Engineer: How does a small helical protein grip a surface where greasy side chains and tyrosine rings lie among polar and charged groups? The target is a YHS domain protein from Alphaproteobacteria, and the binder is a 67-residue minibinder.

Target sequence: MDRRRLILTAMFLPLAVSGALGPGVARVKQAMVYTGKPPGVGAGGYDVVAYFTAGKATKGLPAHVAVHDGITYRFASAANRGTFLRSPARYLPQYGGYCAYAVSQGATASSDPNAWTVVGDKLYLNYSKSVRSLWRQDVEGNIAKAERNWPGVLK

Starting binder: MKREEVEKKMKEMIEELEKEGLSKDDLNALKFMFLVFMNEAGDDEEDLKLYYEIFKKIFEKFKKKLQ

Modelled complex:
């Protein structure tokens, strides 16, 4: 089985179009936190604190890690690791780090750590920069939809 | 099918539904799926054909919705 086909099968389709694939298409239950590459690593190994403190996507280092709720997070510095540990919920991406736009559409998708936005002191990730552009066309509306769909979209 | 052909056909489907008055929410769902399908397929002709056929079924569903 092609790995691309497995990823597509695991992706939830938006509710508006799920019926087009027929009655036998089942949604795959998804984990609370997206950990794509590397496996078991949150936010793609990017430093979730740095989005807030440096205002940019920053790769974490294997030397600076913390495990939070069974998920490994990487940081660019020991200082950022410490900051995260004092208040994890403040820095974790919304919706488990899944694409915020997908959640607004009733689906889940992977995220690109470089496709990020901080709004209202909350971190949002998107599938790609192109999807981020789509999401940014109505940030408040998309957040409102995603809040209604999360975490129910995981089932 | 070649990547450029699939991309063009999907864009034409989106444009057609837009001209026929598909809602902004439904157009945005199609644009989202277009962006994901094209990225996941890359240049793999088998994946491109698969995603094109799925997209075409979704397009036909939206066409019926507008009737």
């Amino acid at each position: 089985m092609d790995r691309r086909r497995l990823i597509l099968t695991a992706m939830f389709l938006p509710l508006a179009v799920s019926g087009a694939l027929g009655p036998g298409v089942a949604r795959v239950k998804q984990a609370m936190v997206y950990t794509g590459k590397p496996p078991g690593v949150g936010a793609g190994g990017y430093d979730v604190v740095a989005y807030f403190t440096a205002g940019k996507a920053t790769k974490g280092l294997p030397a600076h890690v913390a495990v939070h709720d069974g998920i490994t997070y990487r940081f660019a510095s020991a200082a950022n690791r410490g900051t995260f540990l004092r208040s994890p919920a403040r820095y974790l991406p919304q919706y488990g780090g899944y694409c915020a736009y997908a959640v607004s559409q009733g689906a889940t998708a992977s995220s690109d750590p470089n496709a990020w936005t901080v709004v209202g002191d909350k971190l949002y990730l998107n599938y790609s920069k192109s999807v981020r552009s789509l999401w940014r066309q109505d940030v408040e509306g998309n957040i409102a939809k995603a809040e209604r769909n999360w975490p129910g979209v995981l089932k | 099918m070649k990547r450029e052909e699939v991309e063009k056909k999907m864009k034409e489907m989106i444009e057609e539904l837009e001209k026929e008055g598909l809602s902004k929410d439904d157009l945005n769902a199609l644009k989202f799926m277009f962006l994901v399908f094209m990225n996941e397929a890359g240049d793999d002709e088998e994946d491109l054909k698969l995603y094109y056929e799925i997209f075409k079924k979704i397009f036909e569903k939206f066409k019926k919705k507008l009737q």

Analyst: It has to cover the nonpolar patches without stranding polar groups. At the start, the binder's second helix faces target Tyr101, Tyr127, Val131 and Leu134, and its third lies near target Val17. All structures and outcomes here come from computed predictions of the interface, with nothing measured.

Engineer: With that as the parent sequence, what do p.Lys31Arg, p.Phe32Leu and p.Ile58Val do?

Analyst: This mutant is expected to be a much weaker binder. Leu32 keeps the phenylalanine's neighbours, target Tyr101, Ala102 and Val131, but the pose shifts. Arg31 and Val58 only graze target Leu134 and Val17, respectively, so looser packing may be responsible.

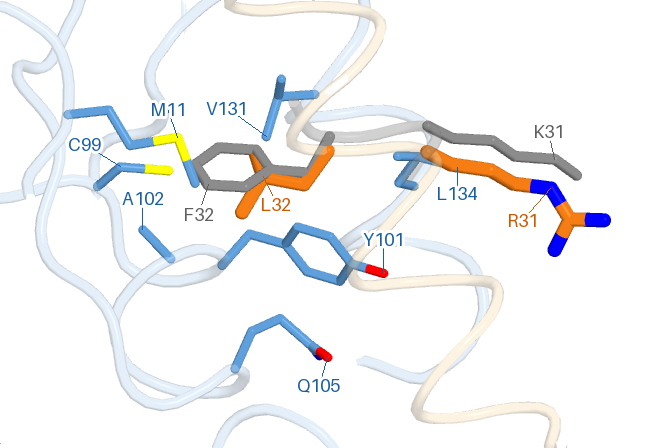
Binder p.Phe32Leu and p.Lys31Arg near target Tyr101, Val131 and Leu134, with old side chains gray, new ones orange and target residues blue. Here and below, any dashes link polar atoms that lie close in one sampled model; the description keeps to bonds found in a majority of the models.

Engineer: And p.Glu40Arg, p.Gly42Asn and p.Asp44Phe?

Analyst: Much weaker binding is predicted. Reversing the charge at binder position 40 costs its hydrogen bond to target Tyr127. In a different pose, the arginine bonds to the backbone of target Ala10 and Met11. Neither loop substitution makes lasting contact.

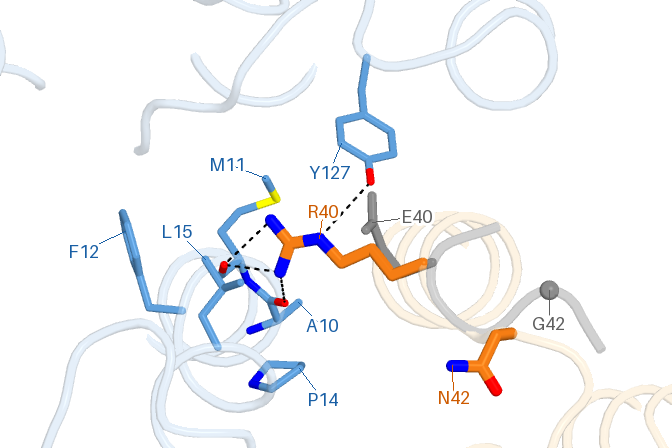
Binder p.Glu40Arg and p.Gly42Asn with target Ala10, Met11 and Tyr127, the old binder overlaid on the new pose.

Engineer: What about p.Phe32Val, p.Glu40Asp and p.Glu46Gln?

Analyst: The mutant is expected to bind far more weakly. It cannot be placed reliably, so its contacts are unknown. Shortening both Phe32 and Glu40 may leave the second helix short of its partners.

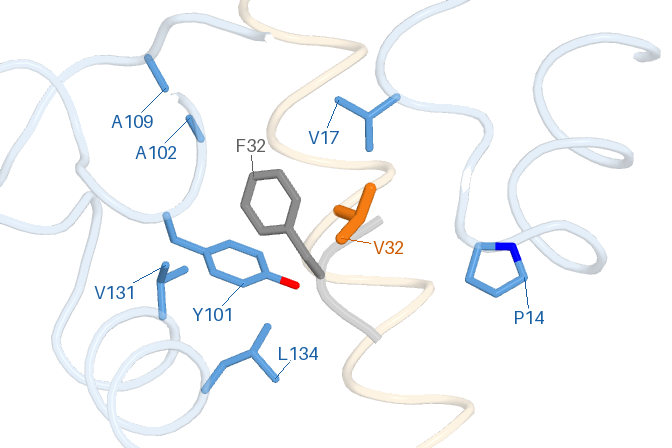
Binder p.Phe32Val with target Tyr101, Ala102 and Val131.

Engineer: How do p.Asp25Glu, p.Phe32Leu and p.Glu46Asp fare?

Analyst: They give a much weaker predicted binder. Glu25 loses the aspartate's salt bridge to target Lys145, and Asp46 stays off the interface. Leu32 reaches target Met11 and Gln105 besides the old neighbours, but a branched chain may fit less well than a flat ring.

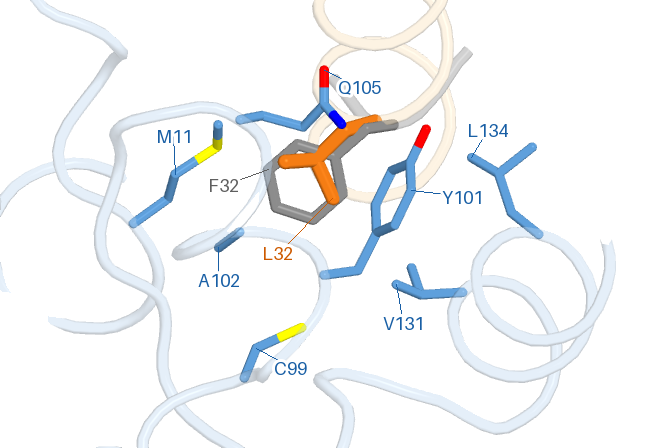
Binder p.Phe32Leu among target Met11, Tyr101, Gln105 and Val131.

Engineer: Suppose we take p.Lys24His, p.Val36Leu and p.Asp44Tyr.

Analyst: Expect a far weaker binder. No dependable pose emerges. Of these binder positions, only Val36 has steady contacts in the parent sequence, with target Met11 and Tyr127, so the longer leucine may crowd that spot.

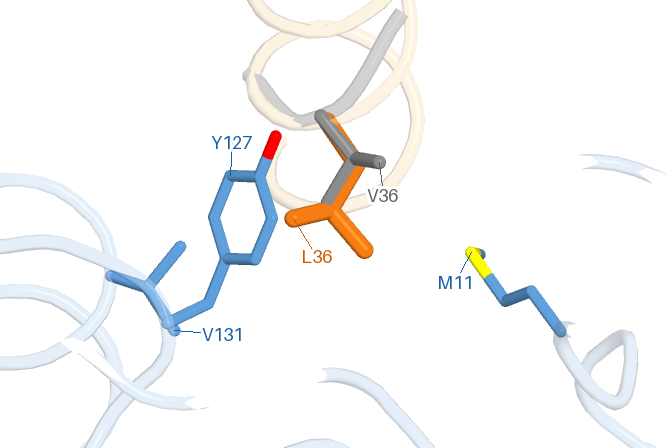
Binder p.Val36Leu with target Met11 and Tyr127, the mutant overlaid on the parent's pose.

Engineer: What happens with p.Phe32Leu, p.Met33Ile and p.Tyr51Met?

Analyst: Predicted binding falls sharply, and the placement is uncertain. The mutant removes the Phe32 ring and the methionine resting on target Val17, while Tyr51 has no steady contact to lose. The effects cannot be separated.

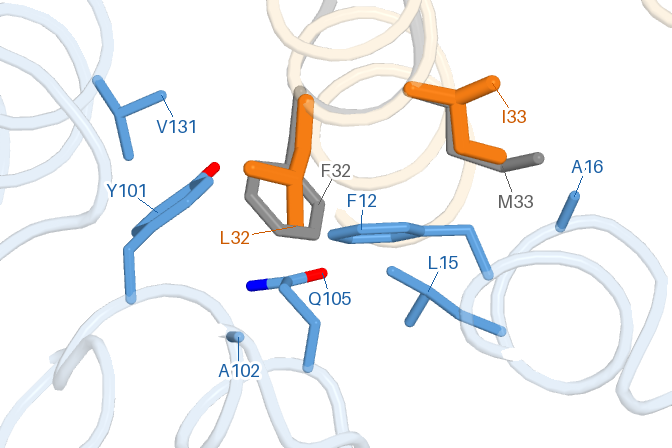
Binder p.Phe32Leu and p.Met33Ile with target Phe12, Tyr101 and Val131.

Engineer: And p.Met33Val, p.Leu50Glu and p.Ile58Leu?

Analyst: This is expected to be a stronger binder, and it becomes the parent sequence with all three substitutions. Val33 meets target Phe12 instead of Val17, Leu58 leaves Val17, and Glu50 makes no steady contact. As the pose shifts, binder Asn28 gains a backbone hydrogen bond with target Tyr101 and a hydrogen bond to Gln137. These may outweigh the lost packing and a new repulsion between binder Asp25 and target Asp138, though no single substitution can take the credit.

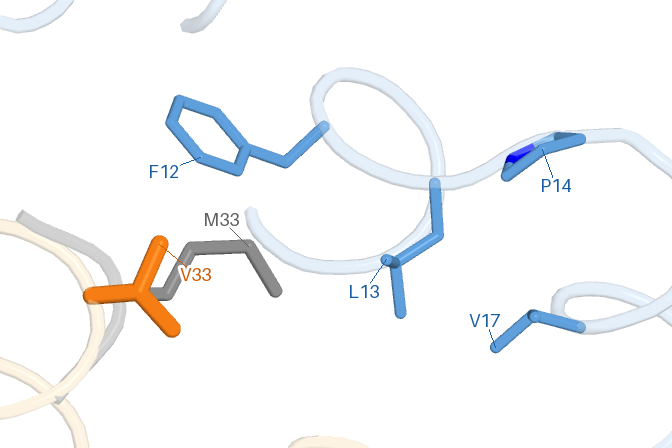
Binder p.Met33Val with target Phe12 and Val17.

Engineer: From there, what do p.Leu35Glu, p.Gly42Lys and p.Ile54Val do?

Analyst: Predicted binding is about the same, so the parent sequence stays. Leu35 lies against target Ser130 and Val131, whereas Glu35 touches Tyr127 and Val131 and hydrogen-bonds to Ser128. That may offset the bond lost between binder Asn39 and target Tyr127. The other two positions have little or no contact.

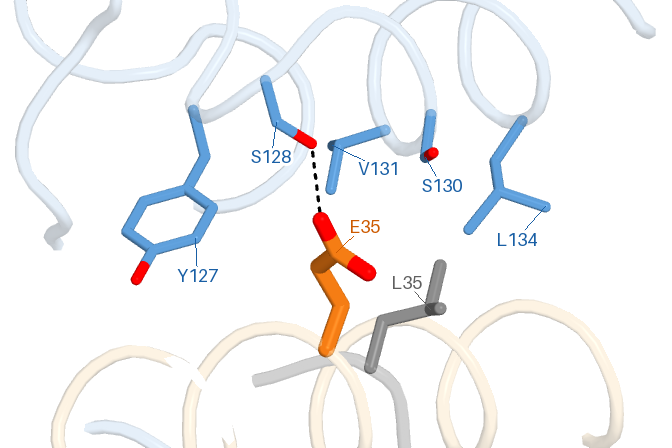
Binder p.Leu35Glu with target Tyr127, Ser128 and Val131.

Engineer: What about p.Phe32Leu, p.Phe37Ala and p.Tyr51Asn?

Analyst: A much weaker binder is expected. Leu32 loses the ring's contact with target Phe12, and the shifted pose breaks the hydrogen bonds from binder Asn28 to target Gln137 and binder Ala29 to target Tyr101. Ala37 reaches target Met11, but removing three aromatic rings may also unsettle the binder's fold.

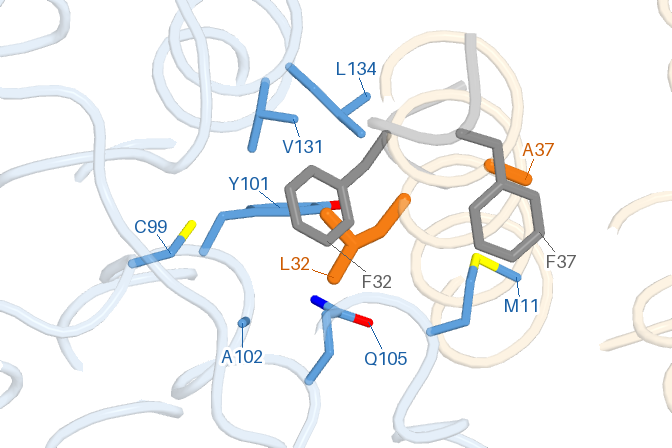
Binder p.Phe32Leu and p.Phe37Ala with target Met11, Tyr101 and Val131.

Engineer: How about p.Glu40Tyr, p.Asp47Trp and p.Glu50Leu?

Analyst: The mutant is predicted to bind much more weakly. In the parent sequence, Glu40 pairs with target Arg4 and hydrogen-bonds to Tyr127, while Asp47 pairs with target Arg5. The new rings lean on target Leu8, Met1 and Arg5, which apparently cannot replace those polar interactions. Leu50 stays out of contact.

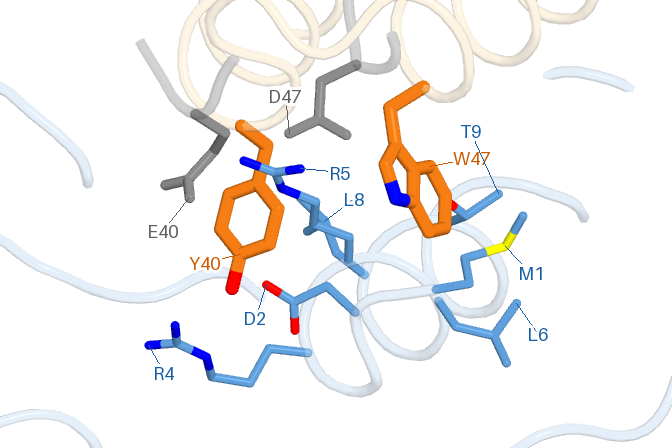
Binder p.Glu40Tyr and p.Asp47Trp with target Arg4, Arg5 and Leu8.

Engineer: And p.Lys24Gln, p.Lys31Leu and p.Glu40Met?

Analyst: These should make a far weaker binder, by prediction, and no trustworthy pose results. Methionine cannot reproduce the Glu40 carboxylate's bonds to target Arg4 and Tyr127. That is a plausible cause, although the lysines near target Gln137 and Leu134 change too.

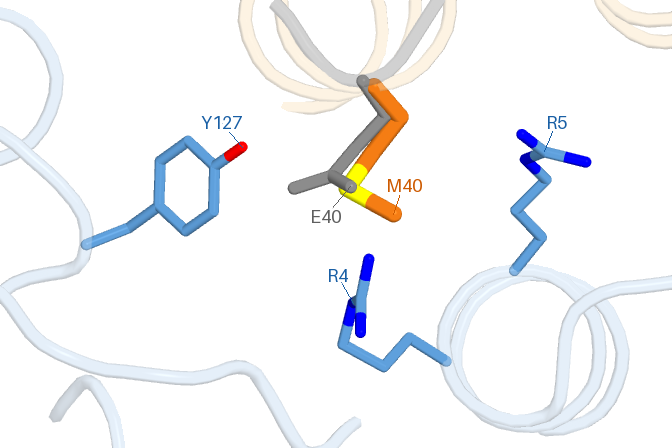
Binder p.Glu40Met with target Arg4 and Tyr127, the mutant overlaid on the parent's pose.

Engineer: What follows from p.Asp25Glu, p.Leu35Glu and p.Asp47Leu?

Analyst: Little change in binding is expected, and none is kept. In a shifted pose, Glu25 retains the salt bridge to target Lys145 while escaping Asp138, and Glu35 again bonds to target Ser128. Leu47 gives up the pairing with target Arg5, so gains and losses may cancel.

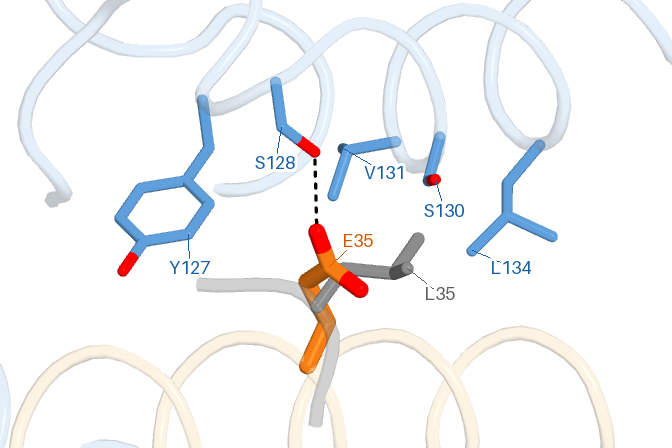
Binder p.Leu35Glu with target Tyr127, Ser128 and Ser130.

Engineer: What do p.Leu35Met, p.Tyr51Phe and p.Lys57Arg do?

Analyst: This mutant is expected to be a weaker binder. Met35 extends to target Leu134, Phe51 meets target Leu8, and Arg57 bonds to the backbone of target Ala20. Binder Phe32 does lose target Phe12, but the contacts do not clearly explain the decline.

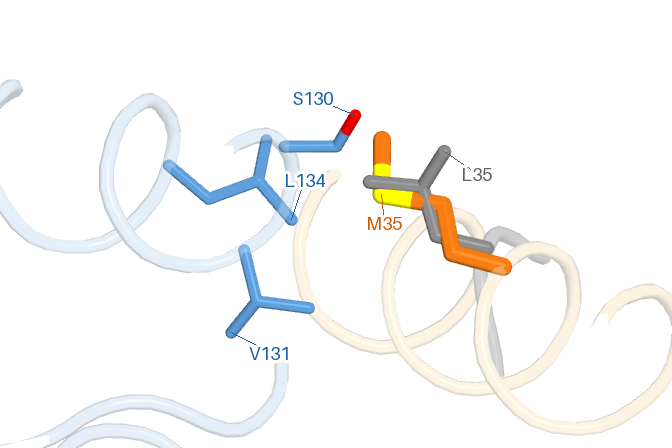
Binder p.Leu35Met with target Ser130, Val131 and Leu134.

Engineer: And p.Lys31Leu, p.Asp47Leu and p.Ile54Glu?

Analyst: Binding is predicted to stay level, so the parent sequence stands. Leu31 covers target Leu134 much as the lysine's carbon chain does. Leu47 swaps its salt bridge for contact with target Arg4, and Glu54 gives up only a glancing touch on target Thr9. Tolerance of Leu31 here adds suspicion to p.Glu40Met in the earlier mutant.

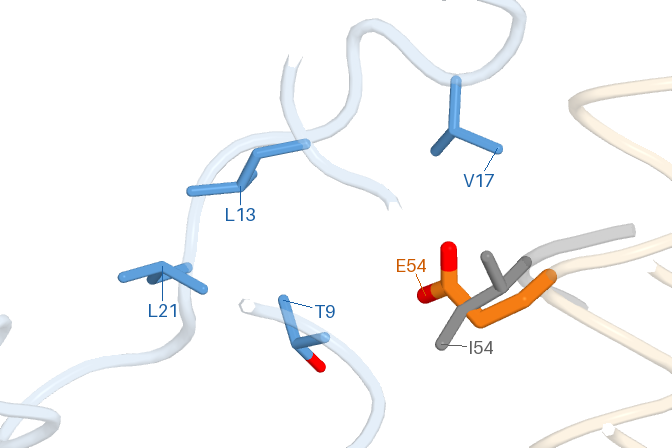
Binder p.Ile54Glu with target Thr9, Leu13 and Val17.

Engineer: How do p.Asp25Glu, p.Asn28His and p.Val36Trp fare?

Analyst: A far weaker binder is the prediction, with no reliable placement. Tryptophan may be too bulky for Val36's spot against target Leu8 and Tyr127, and histidine may disrupt Asn28's bond to target Gln137. Glu25 is tolerated in another mutant, making it a lesser suspect.

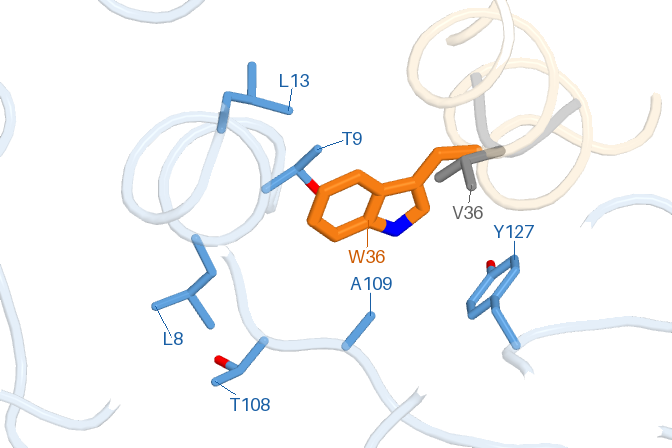
Binder p.Val36Trp with target Leu8 and Tyr127.

Engineer: What about p.Asn28Asp, p.Phe32Pro and p.Phe37Tyr?

Analyst: Expected binding drops steeply, and the pose is unresolved. Proline removes the ring facing target Tyr101 and Val131 and, lacking a backbone NH, probably distorts the second helix. The other two substitutions cannot be judged separately.

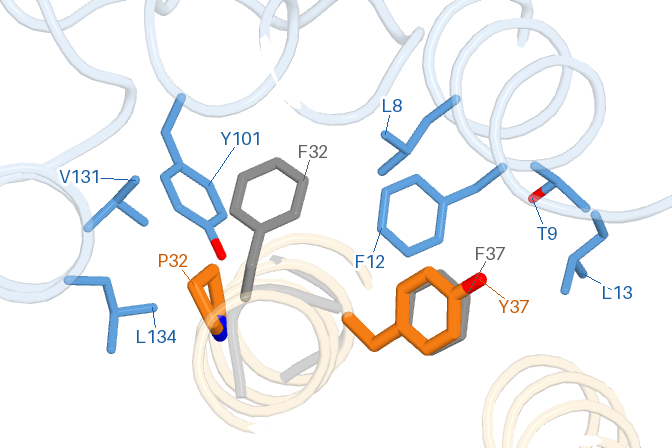
Binder p.Phe32Pro and p.Phe37Tyr with target Leu8, Phe12 and Tyr101, the mutant overlaid on the parent's pose.

Engineer: And p.Asp25His, p.Phe32Leu and p.Tyr51Glu?

Analyst: This mutant is expected to be a much weaker binder. Its position on the target is unclear. It gives up both the Phe32 ring and the acid paired with target Lys145, and either could matter. Tyr51 only brushes target Arg5 in the parent sequence.

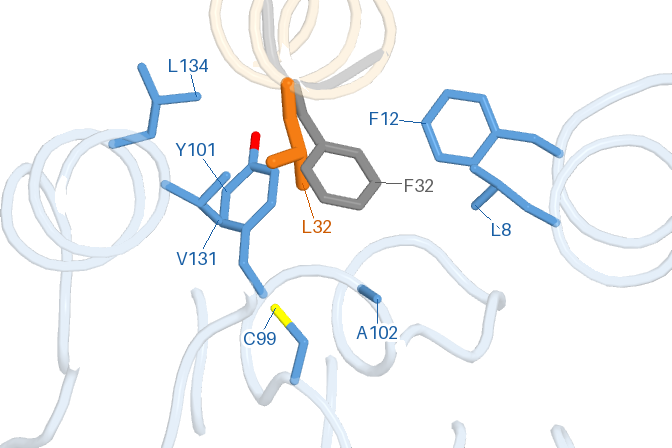
Binder p.Phe32Leu with target Phe12, Tyr101 and Val131, the mutant overlaid on the parent's pose.

Engineer: What do p.Arg3Tyr, p.Ala41Gly and p.Ile54Val do?

Analyst: They give a stronger predicted binder, and all three are carried forward. None of the new residues touches the target steadily, and Val54 loses the isoleucine's faint contact with target Thr9. The contacts do not explain the gain, though an effect on the binder's own shape is possible.

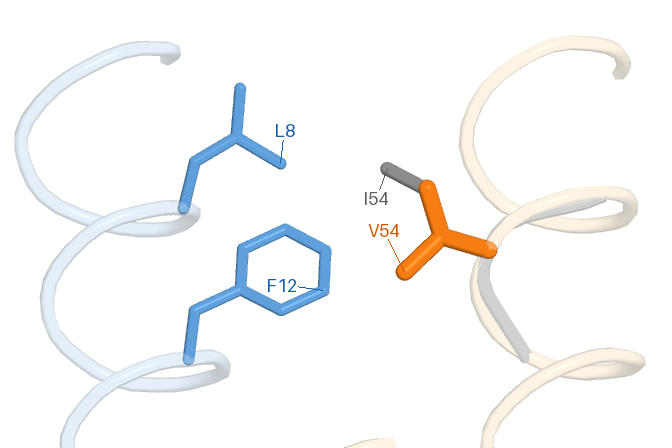
Binder p.Ile54Val with target Leu8 and Phe12, the old binder overlaid on the new pose.

Engineer: Which design comes out best overall?

Analyst: That mutant, which has a confidently modelled interface and is expected to be a stronger binder than the start. It carries p.Arg3Tyr, p.Met33Val, p.Ala41Gly, p.Leu50Glu, p.Ile54Val and p.Ile58Leu.

Its sequence: MKYEEVEKKMKEMIEELEKEGLSKDDLNALKFVFLVFMNEGGDDEEDLKEYYEVFKKLFEKFKKKLQ

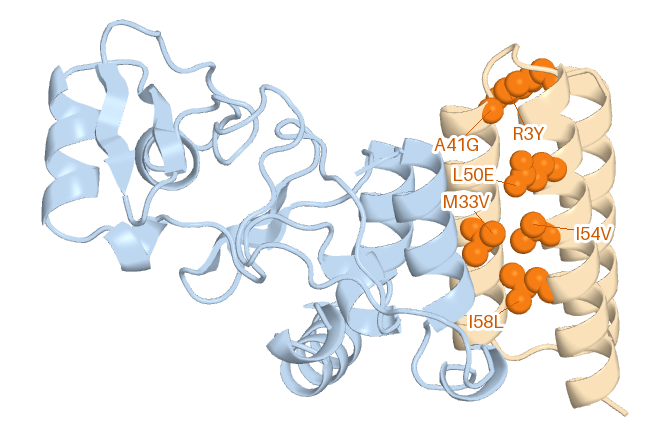
The whole final complex, with the target pale blue, the binder pale orange and side chains that differ from the start as orange spheres.

Engineer: So what does this target want from a binder?

Analyst: The predictions favor a second helix with aromatic Phe32 against target Tyr101, Ala102 and Val131, compact Val36 against target Tyr127, and Glu40 hydrogen-bonding to that tyrosine alongside Asn39. Every mutant altering binder position 32, 36 or 40 is expected to be much weaker, though always with other substitutions present.

Around these, the favored design has Asn28 bonding to target Tyr101 and Gln137, and an acid at binder position 25 facing target Lys145. Binder position 31 accepts lysine or leucine over target Leu134, position 35 accepts leucine or glutamate, and positions 47 and 54 are forgiving. The predictions argue against losing the ring at 32, enlarging 36, shortening or neutralizing the acid at 40, reversing its charge, or assuming that extra contacts mean a better fit.